A protein surface that mixes greasy patches with charges of both signs sets a binder two tasks at once: to cover the nonpolar area with side chains of the right shape, and to place its own charges opposite, not alongside, those of the target. The target here was a type II toxin-antitoxin system toxin of the RelE/ParE family, from Hyphomicrobiaceae. The site lay mostly on its helices. Leu16, Val17, Trp20 and Leu21 offered nonpolar surface, with Phe6 and Leu8 on neighboring strands, while Glu29, Glu30, Asp33 and Glu40 brought negative charge and Arg13, Lys34 and Arg44 positive charge. The binder was a nanobody, a single antibody domain that reaches its target chiefly through three loops. Both the structures and the rankings described here came from computation; no binding was measured.

Residues are numbered sequentially along each chain as shown.

Target sequence: MMRRDFALHPVARQDLVDAWLLVYRNDGEERADKLTARIEAFIRSLPEFPFIGRVHDQRRPGLRTCGVPGLDTATIVFRVAEERVTVLRIGYLGRNVASHIPEEAEAP

Starting nanobody: QVQLVESGGGLVRTGGSLRLSCAASGSIFSISNLKWYRQAPGLQREWIATIFILDATLYASSVEGRFTGSRENEETVYLYLNNLEPEDTAVYYCEVFDEEEDATYWGQGTQVTVSS

Co-folded model of the target and the binder:
Amino acid sequence: MMRRDFALHPVARQDLVDAWLLVYRNDGEERADKLTARIEAFIRSLPEFPFIGRVHDQRRPGLRTCGVPGLDTATIVFRVAEERVTVLRIGYLGRNVASHIPEEAEAP
Amino acid sequence: QVQLVESGGGLVRTGGSLRLSCAASGSIFSISNLKWYRQAPGLQREWIATIFILDATLYASSVEGRFTGSRENEETVYLYLNNLEPEDTAVYYCEVFDEEEDATYWGQGTQVTVSS
């Protein structure tokens, strides 16, 4: 059985760094590391469980949203395509990422 | 159990460059962030860089723009030190946190000495 490829959009990459920085400022380095490690571990599992969560937007096929298990403060926005799962946004502490979801395929 | 080994330290002149390596006994870098720290004599250990699993990087302001981290593969991460200054003299350490084991692993360090 062939699993889908994984990709992380540059905006989501920055979201991860921003989440780390926010936790670091509030709760220190150890807590920030643990938080982001959980987020990253979950994200890496998405190609094996791509239909977890809920459909996000009927206008954008394959677009889904899911909370990170065990972290009620973190939400992942991702798109499932035939060959690839792409993480588009990572929301933390109620940051509204749903209103600014980038296009996955900027290629022709 | 994870074992980390830093290498690539040495003596360089002000303005010089070095490439440090952090090698792991397994594929820990495919599932854990790697952090670089340094410790100068008589000072506390200072965080200087985080190389995230997912290709993001973050640097302390004291080194941003001069140091660059990158993953070579699942067993090796590099830290490129450019435009070195005497205050960069320290023992440099890599560190990983294994979420599944709830354990932190450190290397033994590599010495960097920057002469005037």
């Amino acid at each position: 059985m062939m699993r889908r490829d994984f990709a992380l959009h540059p905006v989501a990459r920055q979201d991860l760094v921003d989440a780390w920085l926010l936790v670091y400022r509030n709760d220190g380095e150890e807590r920030a590391d643990k938080l982001t490690a959980r987020i990253e571990a979950f994200i890496r599992s998405l190609p094996e469980f791509p239909f977890i969560g809920r459909v996000h937007d009927q206008r954008r096929p394959g677009l889904r949203t899911c909370g990170v298990p065990g972290l009620d403060t973190a939400t992942i926005v991702f798109r499932v395509a035939e060959e690839r799962v792409t993480v588009l946004r990572i929301g933390y502490l109620g940051r509204n990422v749903a209103s600014h979801i980038p296009e996955e395929a900027e290629a022709p | 159990q994870v074992q980390l080994v830093e290498s690539g330290g040495g003596l360089v002149r002000t303005g010089g460059s070095l490439r440090l390596s952090c090698a792991a006994s397994g594929s820990i870098f495919s599932i854990s962030n790697l952090k670089w720290y340094r410790q100068a004599p008589g000072l506390q250990r200072e965080w200087i860089a985080t190389i995230f699993i997912l290709d993001a990087t973050l640097y302390a302001s004291s080194v941003e723009g001069r140091f660059t981290g990158s993953r070579e593969n699942e067993e090796t991460v590099y830290l490129y030190l450019n435009n070195l200054e005497p205050e960069d003299t320290a023992v440099y350490y890599c560190e990983v946190f294994d979420e599944e084991e709830d354990a932190t692993y450190w290397g033994q360090g590599t010495q960097v000495t920057v002469s005037s």

In the starting model, the second loop covered the nonpolar patch with Phe52, Leu54 and Leu58. Lys35 of the first loop faced the target's Glu29 and Asp33, and the third loop lay near Lys34. This was the first working design, and each variant below was compared with the working design of its moment.

The first variant placed asparagine in place of Leu58, a second-loop residue whose side chain rested against the target's Trp20 and Leu21. It ranked lower, and the working design stayed as it was. The model did not settle the asparagine in any reliable position. A likely reason is that a polar amide is a poor substitute for a hydrocarbon side chain against tryptophan and leucine.

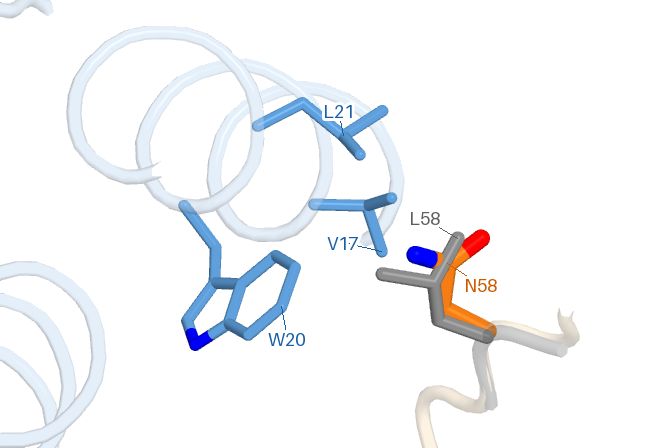
Asparagine in place of Leu58, with the old side chain in gray, the new one in orange and the target's Val17, Trp20 and Leu21 in blue. Only one of the repeated predictions is pictured each time, with dashes for its possible hydrogen bonds; a bond that most other predictions lack is treated as absent in the text.

Next came threonine in place of Ile53, also in the second loop. The isoleucine lay against the target's Glu40 and Arg44, and its backbone formed a hydrogen bond to Glu40. The edit is predicted to be tolerated, with no real change in rank, so Ile53 was kept. Threonine retained the backbone hydrogen bond, and its side chain added hydrogen bonds to Glu40 and Arg44. These polar contacts probably made up for the nonpolar surface given away.

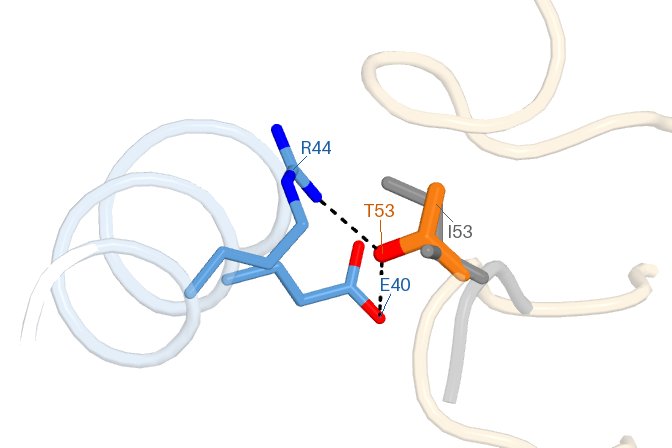
Threonine in place of Ile53, shown with the target's Glu40 and Arg44.

Leucine in place of Asp55 tested a second-loop position at the margin of the interface, where the aspartate only grazed the target's Arg13. The edit is predicted to be damaging and was not carried forward. The leucine had no dependable placement in the model. Exchanging a charged side chain for a nonpolar one beside an arginine may have been unfavorable, though the original contact was too slight to make that a firm explanation.

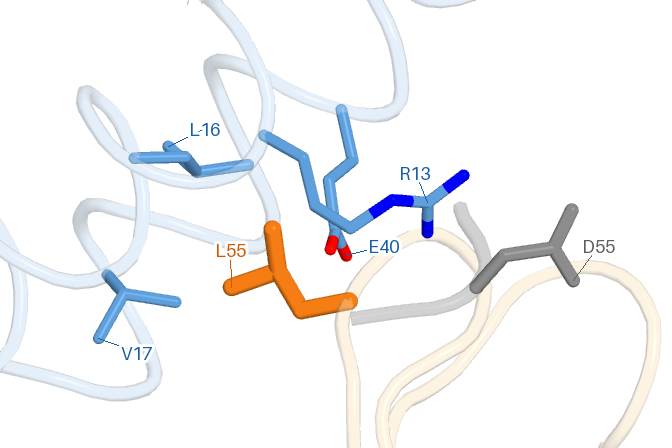
Leucine in place of Asp55, shown with the target's Arg13, Leu16, Val17 and Glu40.

At the neighboring position, isoleucine was put in place of Thr57, which made only marginal contact with the target's Val17. This variant ranked lower than the working design, which was left unchanged. The isoleucine's position was uncertain. A nonpolar side chain might have been expected to suit a valine, so the contacts do not explain the loss.

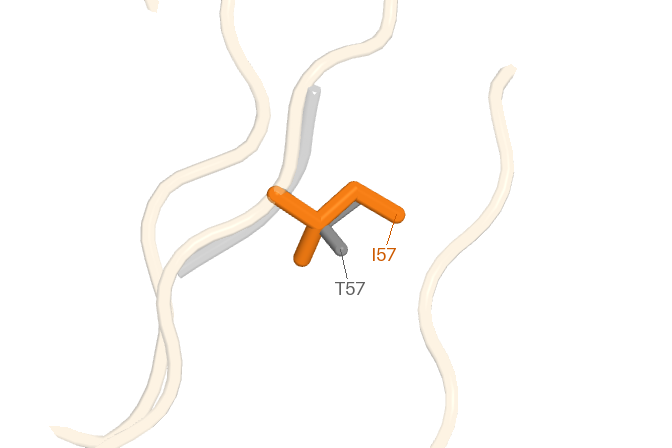
Isoleucine in place of Thr57, with no target residue close enough to be drawn.

Glycine in place of Phe52 removed an entire side chain from the second loop. The phenylalanine had lain across the target's Leu16, Trp20, Thr36 and Glu40. The edit is predicted to impair binding, and Phe52 was retained. Glycine had no side chain with which to replace those contacts, and the loss of a broad aromatic surface is the probable cause.

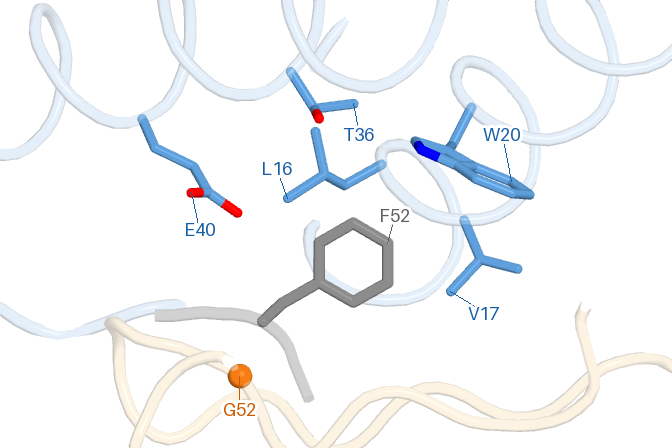
Glycine in place of Phe52, shown with the target's Leu16, Val17, Trp20, Thr36 and Glu40.

The next variant returned to position 53 with proline in place of Ile53, the residue that touched the target's Glu40 and Arg44 and formed a backbone hydrogen bond to Glu40. It is predicted to be damaging, and the working design kept its isoleucine. No reliable placement emerged for the proline. Its ring restricts the backbone, which may have disturbed the hydrogen bond that threonine had been able to keep.

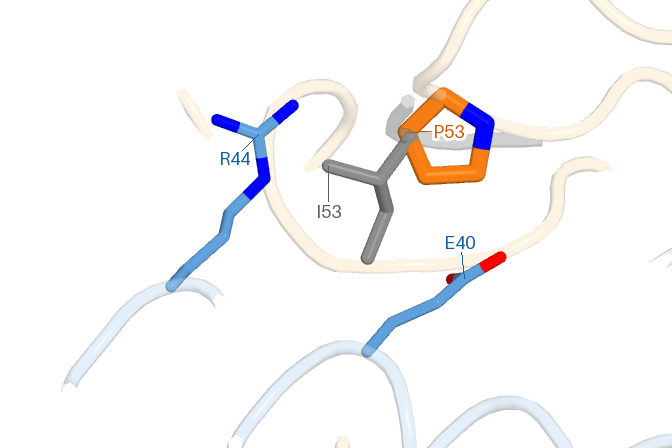
Proline in place of Ile53, shown with the target's Glu40 and Arg44.

Position 57 was then given a charge: aspartate in place of Thr57, whose only neighbor on the target was Val17, at the edge of reach. The variant ranked lower, and Thr57 stayed. As with isoleucine, the model was unsure where the new side chain belonged. A nonpolar and a charged replacement had now both fallen short, so polarity alone does not account for the preference for threonine, and the contacts offer no clear reason.

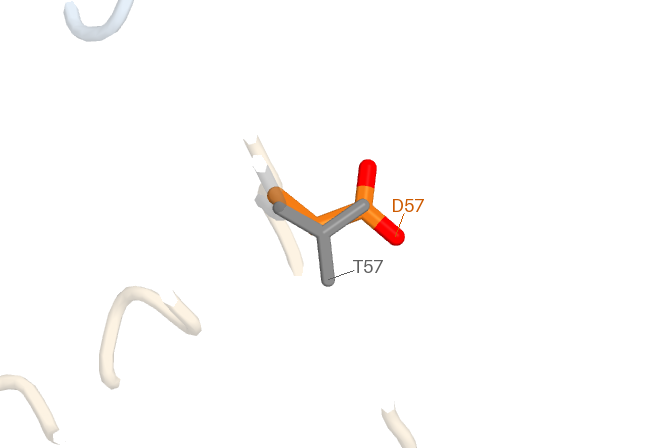
Aspartate in place of Thr57, with no target residue close enough to be drawn.

Valine in place of Leu58 was a gentler edit than the earlier asparagine. The leucine it replaced sat against the target's Trp20 and Leu21. The variant is predicted to be tolerated, ranking about level with the working design, which kept Leu58. Valine rested on Val17 and Trp20 instead. Since it is smaller than leucine but still nonpolar, the result suggests that hydrophobic character matters more here than exact size.

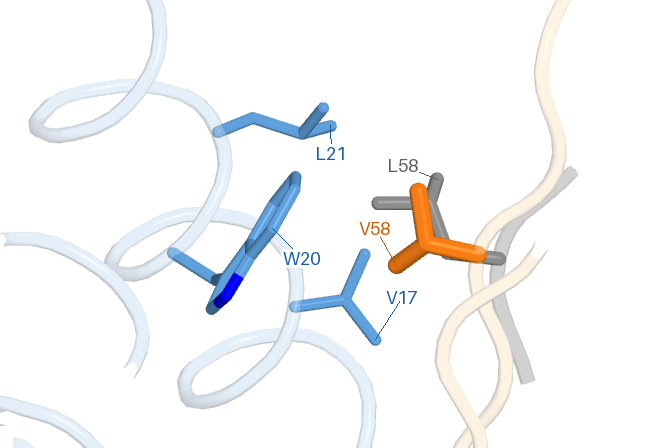
Valine in place of Leu58, shown with the target's Val17, Trp20 and Leu21.

In the first loop, tyrosine was put in place of Lys35, whose positive charge formed salt bridges with the target's Glu29 and Asp33. The edit is predicted to impair binding, and the lysine was kept. The tyrosine could not be placed with confidence. It is neutral at ordinary pH, so the probable cost was the loss of a positive charge facing two acids.

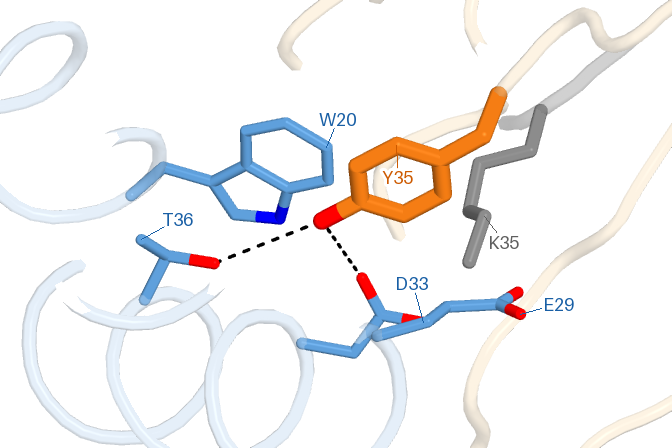
Tyrosine in place of Lys35, shown with the target's Trp20, Glu29, Asp33 and Thr36.

Glutamate in place of Ser30 came next, also in the first loop. The serine's contact was a hydrogen bond from its backbone to the target's Arg44. The edit left the rank essentially unchanged, and the working design kept its serine. The backbone hydrogen bond survived, while the binder's Asn33 lost its hydrogen bond to the target's Glu40. The new negative charge near an arginine brought no predicted gain, perhaps because the backbone, not the side chain, made the contact here.

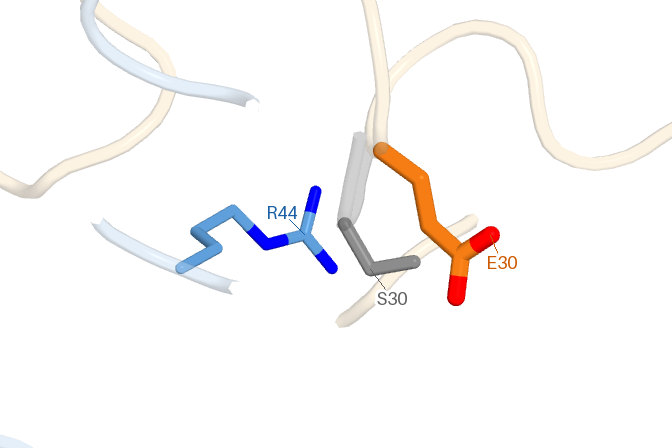
Glutamate in place of Ser30, shown with the target's Arg44.

The same position was tried with glutamine in place of Ser30, again exchanging a residue that met the target's Arg44 through its backbone. This variant, too, is predicted to be tolerated, roughly matching the working design, and it was not adopted. The glutamine's contacts were unclear in the model. Together the two variants suggest that the side chain at this position has little influence.

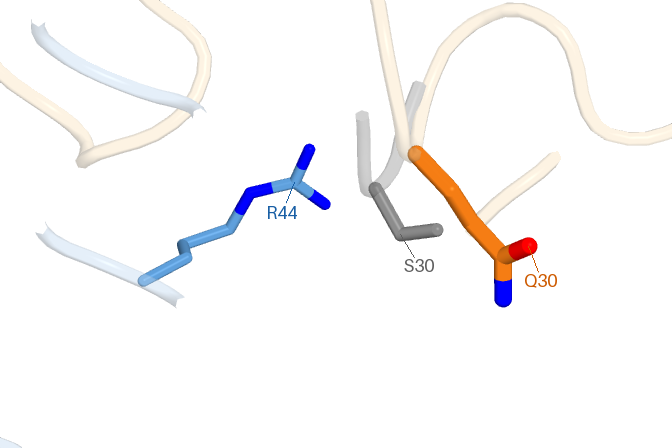
Glutamine in place of Ser30, shown with the target's Arg44.

In the third loop, phenylalanine was put in place of Asp102, which formed a salt bridge with the target's Lys34. The variant ranked lower, and Asp102 remained. The phenylalanine did not find a well-defined position. Losing a negative charge opposite a lysine is a plausible reason.

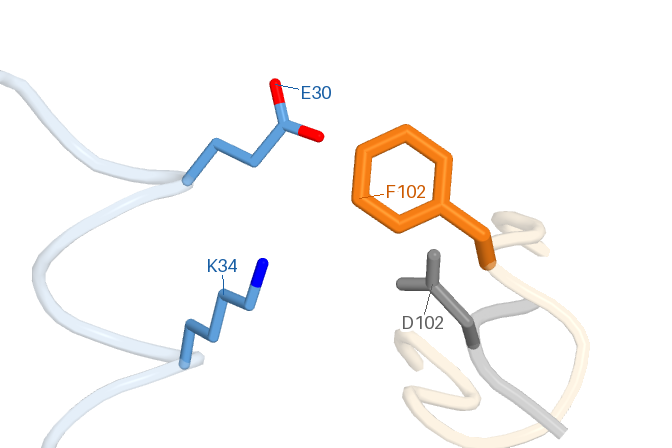
Phenylalanine in place of Asp102, shown with the target's Glu30 and Lys34.

Glutamine in place of Phe52 revisited the aromatic residue that covered the target's Leu16, Trp20, Thr36 and Glu40. This edit is predicted to be damaging, and the phenylalanine was kept. Glutamine had length but no reliable pose. Glycine and glutamine both lack an aromatic ring, and that shared lack probably explains why both fell behind.

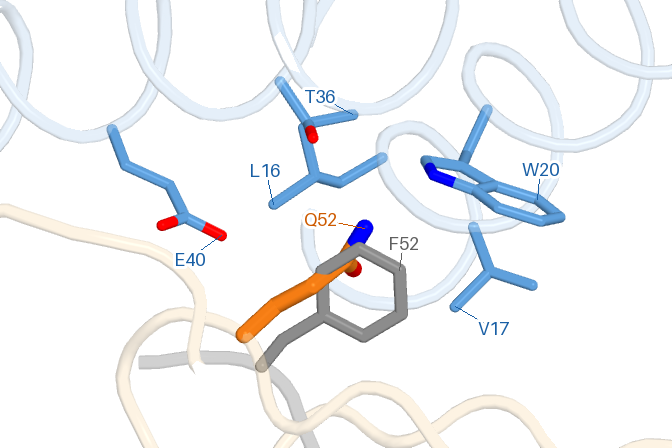
Glutamine in place of Phe52, shown with the target's Leu16, Val17, Trp20, Thr36 and Glu40.

Valine in place of Ala56 enlarged a small second-loop residue that lay against the target's Arg13. The predicted effect was neutral, and Ala56 was retained. Valine rested on the same arginine. The site evidently had room for a slightly larger nonpolar side chain, but the extra bulk brought no clear advantage.

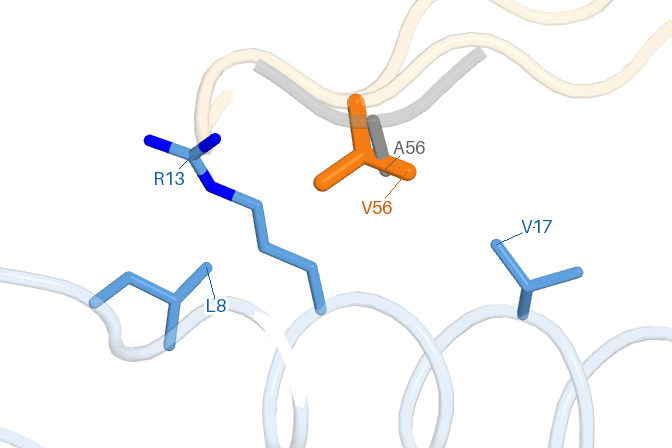
Valine in place of Ala56, shown with the target's Leu8, Arg13 and Val17.

The following variant put serine in place of Phe97, a third-loop residue whose ring lay against the target's Lys34. It is predicted to be advantageous, a plain improvement, and it became the working design. The contacts do not show why: the serine had no steady contact with the target, and the hydrogen bonds of Ser30 to Arg44 and of Asn33 to Glu40 were both lost. At most, it seems that the aromatic ring was not needed against this lysine.

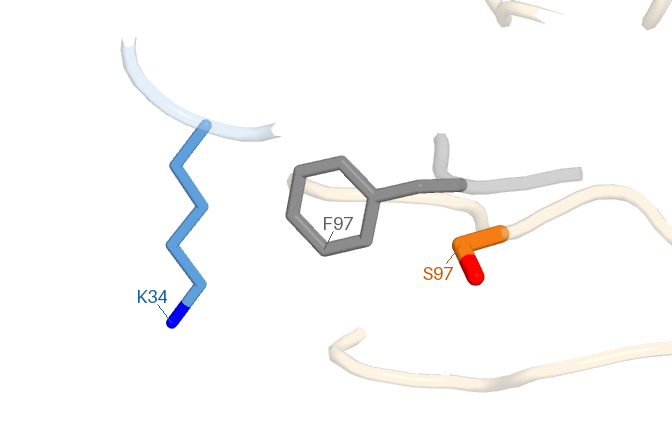
Serine in place of Phe97, shown with the target's Lys34.

With Ser97 in place, serine was next put in place of Glu99, another third-loop residue, which lay against the target's Lys34. The variant ranked higher by a large margin and became the new working design. Serine only brushed Lys34. Elsewhere, the backbone hydrogen bond from Ser30 to Arg44 returned and Ile53 reached Ala37, while Phe52 lost its contact with Glu40 and Leu54 its contact with Arg44. One possible reason is that removing the glutamate's negative charge eased repulsion from the target's nearby Glu30 and Asp33, although it also gave up an attraction to Lys34.

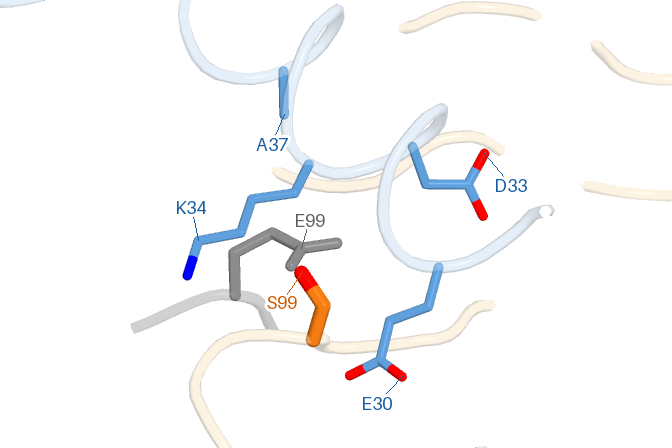
Serine in place of Glu99, shown with the target's Glu30, Asp33, Lys34 and Ala37.

Finally, glycine was put in place of Asp55, the second-loop residue at the fringe of the target's Arg13. The edit is predicted to improve binding, again plainly, and it was carried forward. Glycine made the same faint contact with Arg13, so the contacts do not account for the gain. Losing a negative charge near an arginine would not be expected to help, which hints that some property of the loop itself mattered.

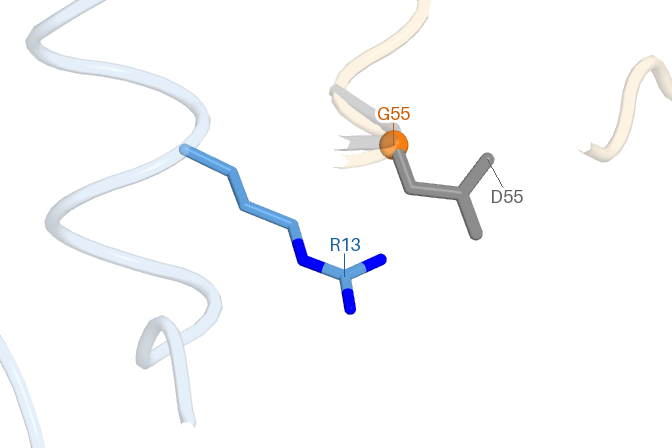
Glycine in place of Asp55, shown with the target's Arg13.

This last variant was the best overall. It combined serine at 97, serine at 99 and glycine at 55, and it ranked far above the starting nanobody.

Final nanobody: QVQLVESGGGLVRTGGSLRLSCAASGSIFSISNLKWYRQAPGLQREWIATIFILGATLYASSVEGRFTGSRENEETVYLYLNNLEPEDTAVYYCEVSDSEEDATYWGQGTQVTVSS

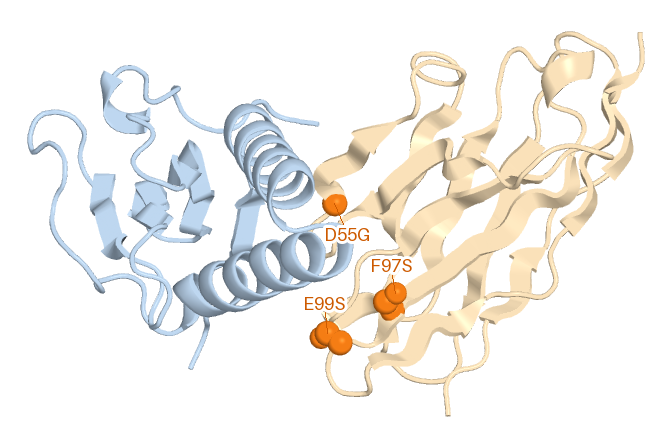
The whole final complex, with the target in pale blue, the nanobody in pale orange and the side chains that differ from the start as orange spheres.

The predictions favor a binder that holds this target mainly through its second loop. Position 52 carries the center of the interface and calls for an aromatic side chain over the target's Leu16, Val17, Trp20 and Thr36; neither glycine nor glutamine served. Position 58 needs a nonpolar side chain against Val17 and Trp20, where leucine and valine were about equal and asparagine fell short. Position 53 accepts isoleucine or threonine, both of which keep the backbone hydrogen bond to Glu40, but not proline. Leu54 touches Phe6, Glu40, Ile43 and Arg44 in the final model, though no replacement for it was tested.

In the first loop, a positive charge at position 35 is favored opposite the target's Glu29 and Asp33, whereas the side chain at position 30 seems to matter little. In the third loop, small polar serines at 97 and 99 are preferred to the original phenylalanine and glutamate. Asp102 is better kept than replaced by phenylalanine, but the reason is less certain than it first appeared, since in the final model it lies near the like-charged Glu30.

At the edge of the site, glycine is favored at 55 and leucine is not, threonine is the best of the three residues tried at 57, and alanine or valine will do at 56. What to avoid, then, is polar or missing side chains over the nonpolar patch, loss of the positive charge facing the acids, and the assumption that more bulk or more charge at the rim will help. The gains at 97, 99 and 55 were each seen on top of the edits before them, so their separate effects on the starting nanobody remain unknown.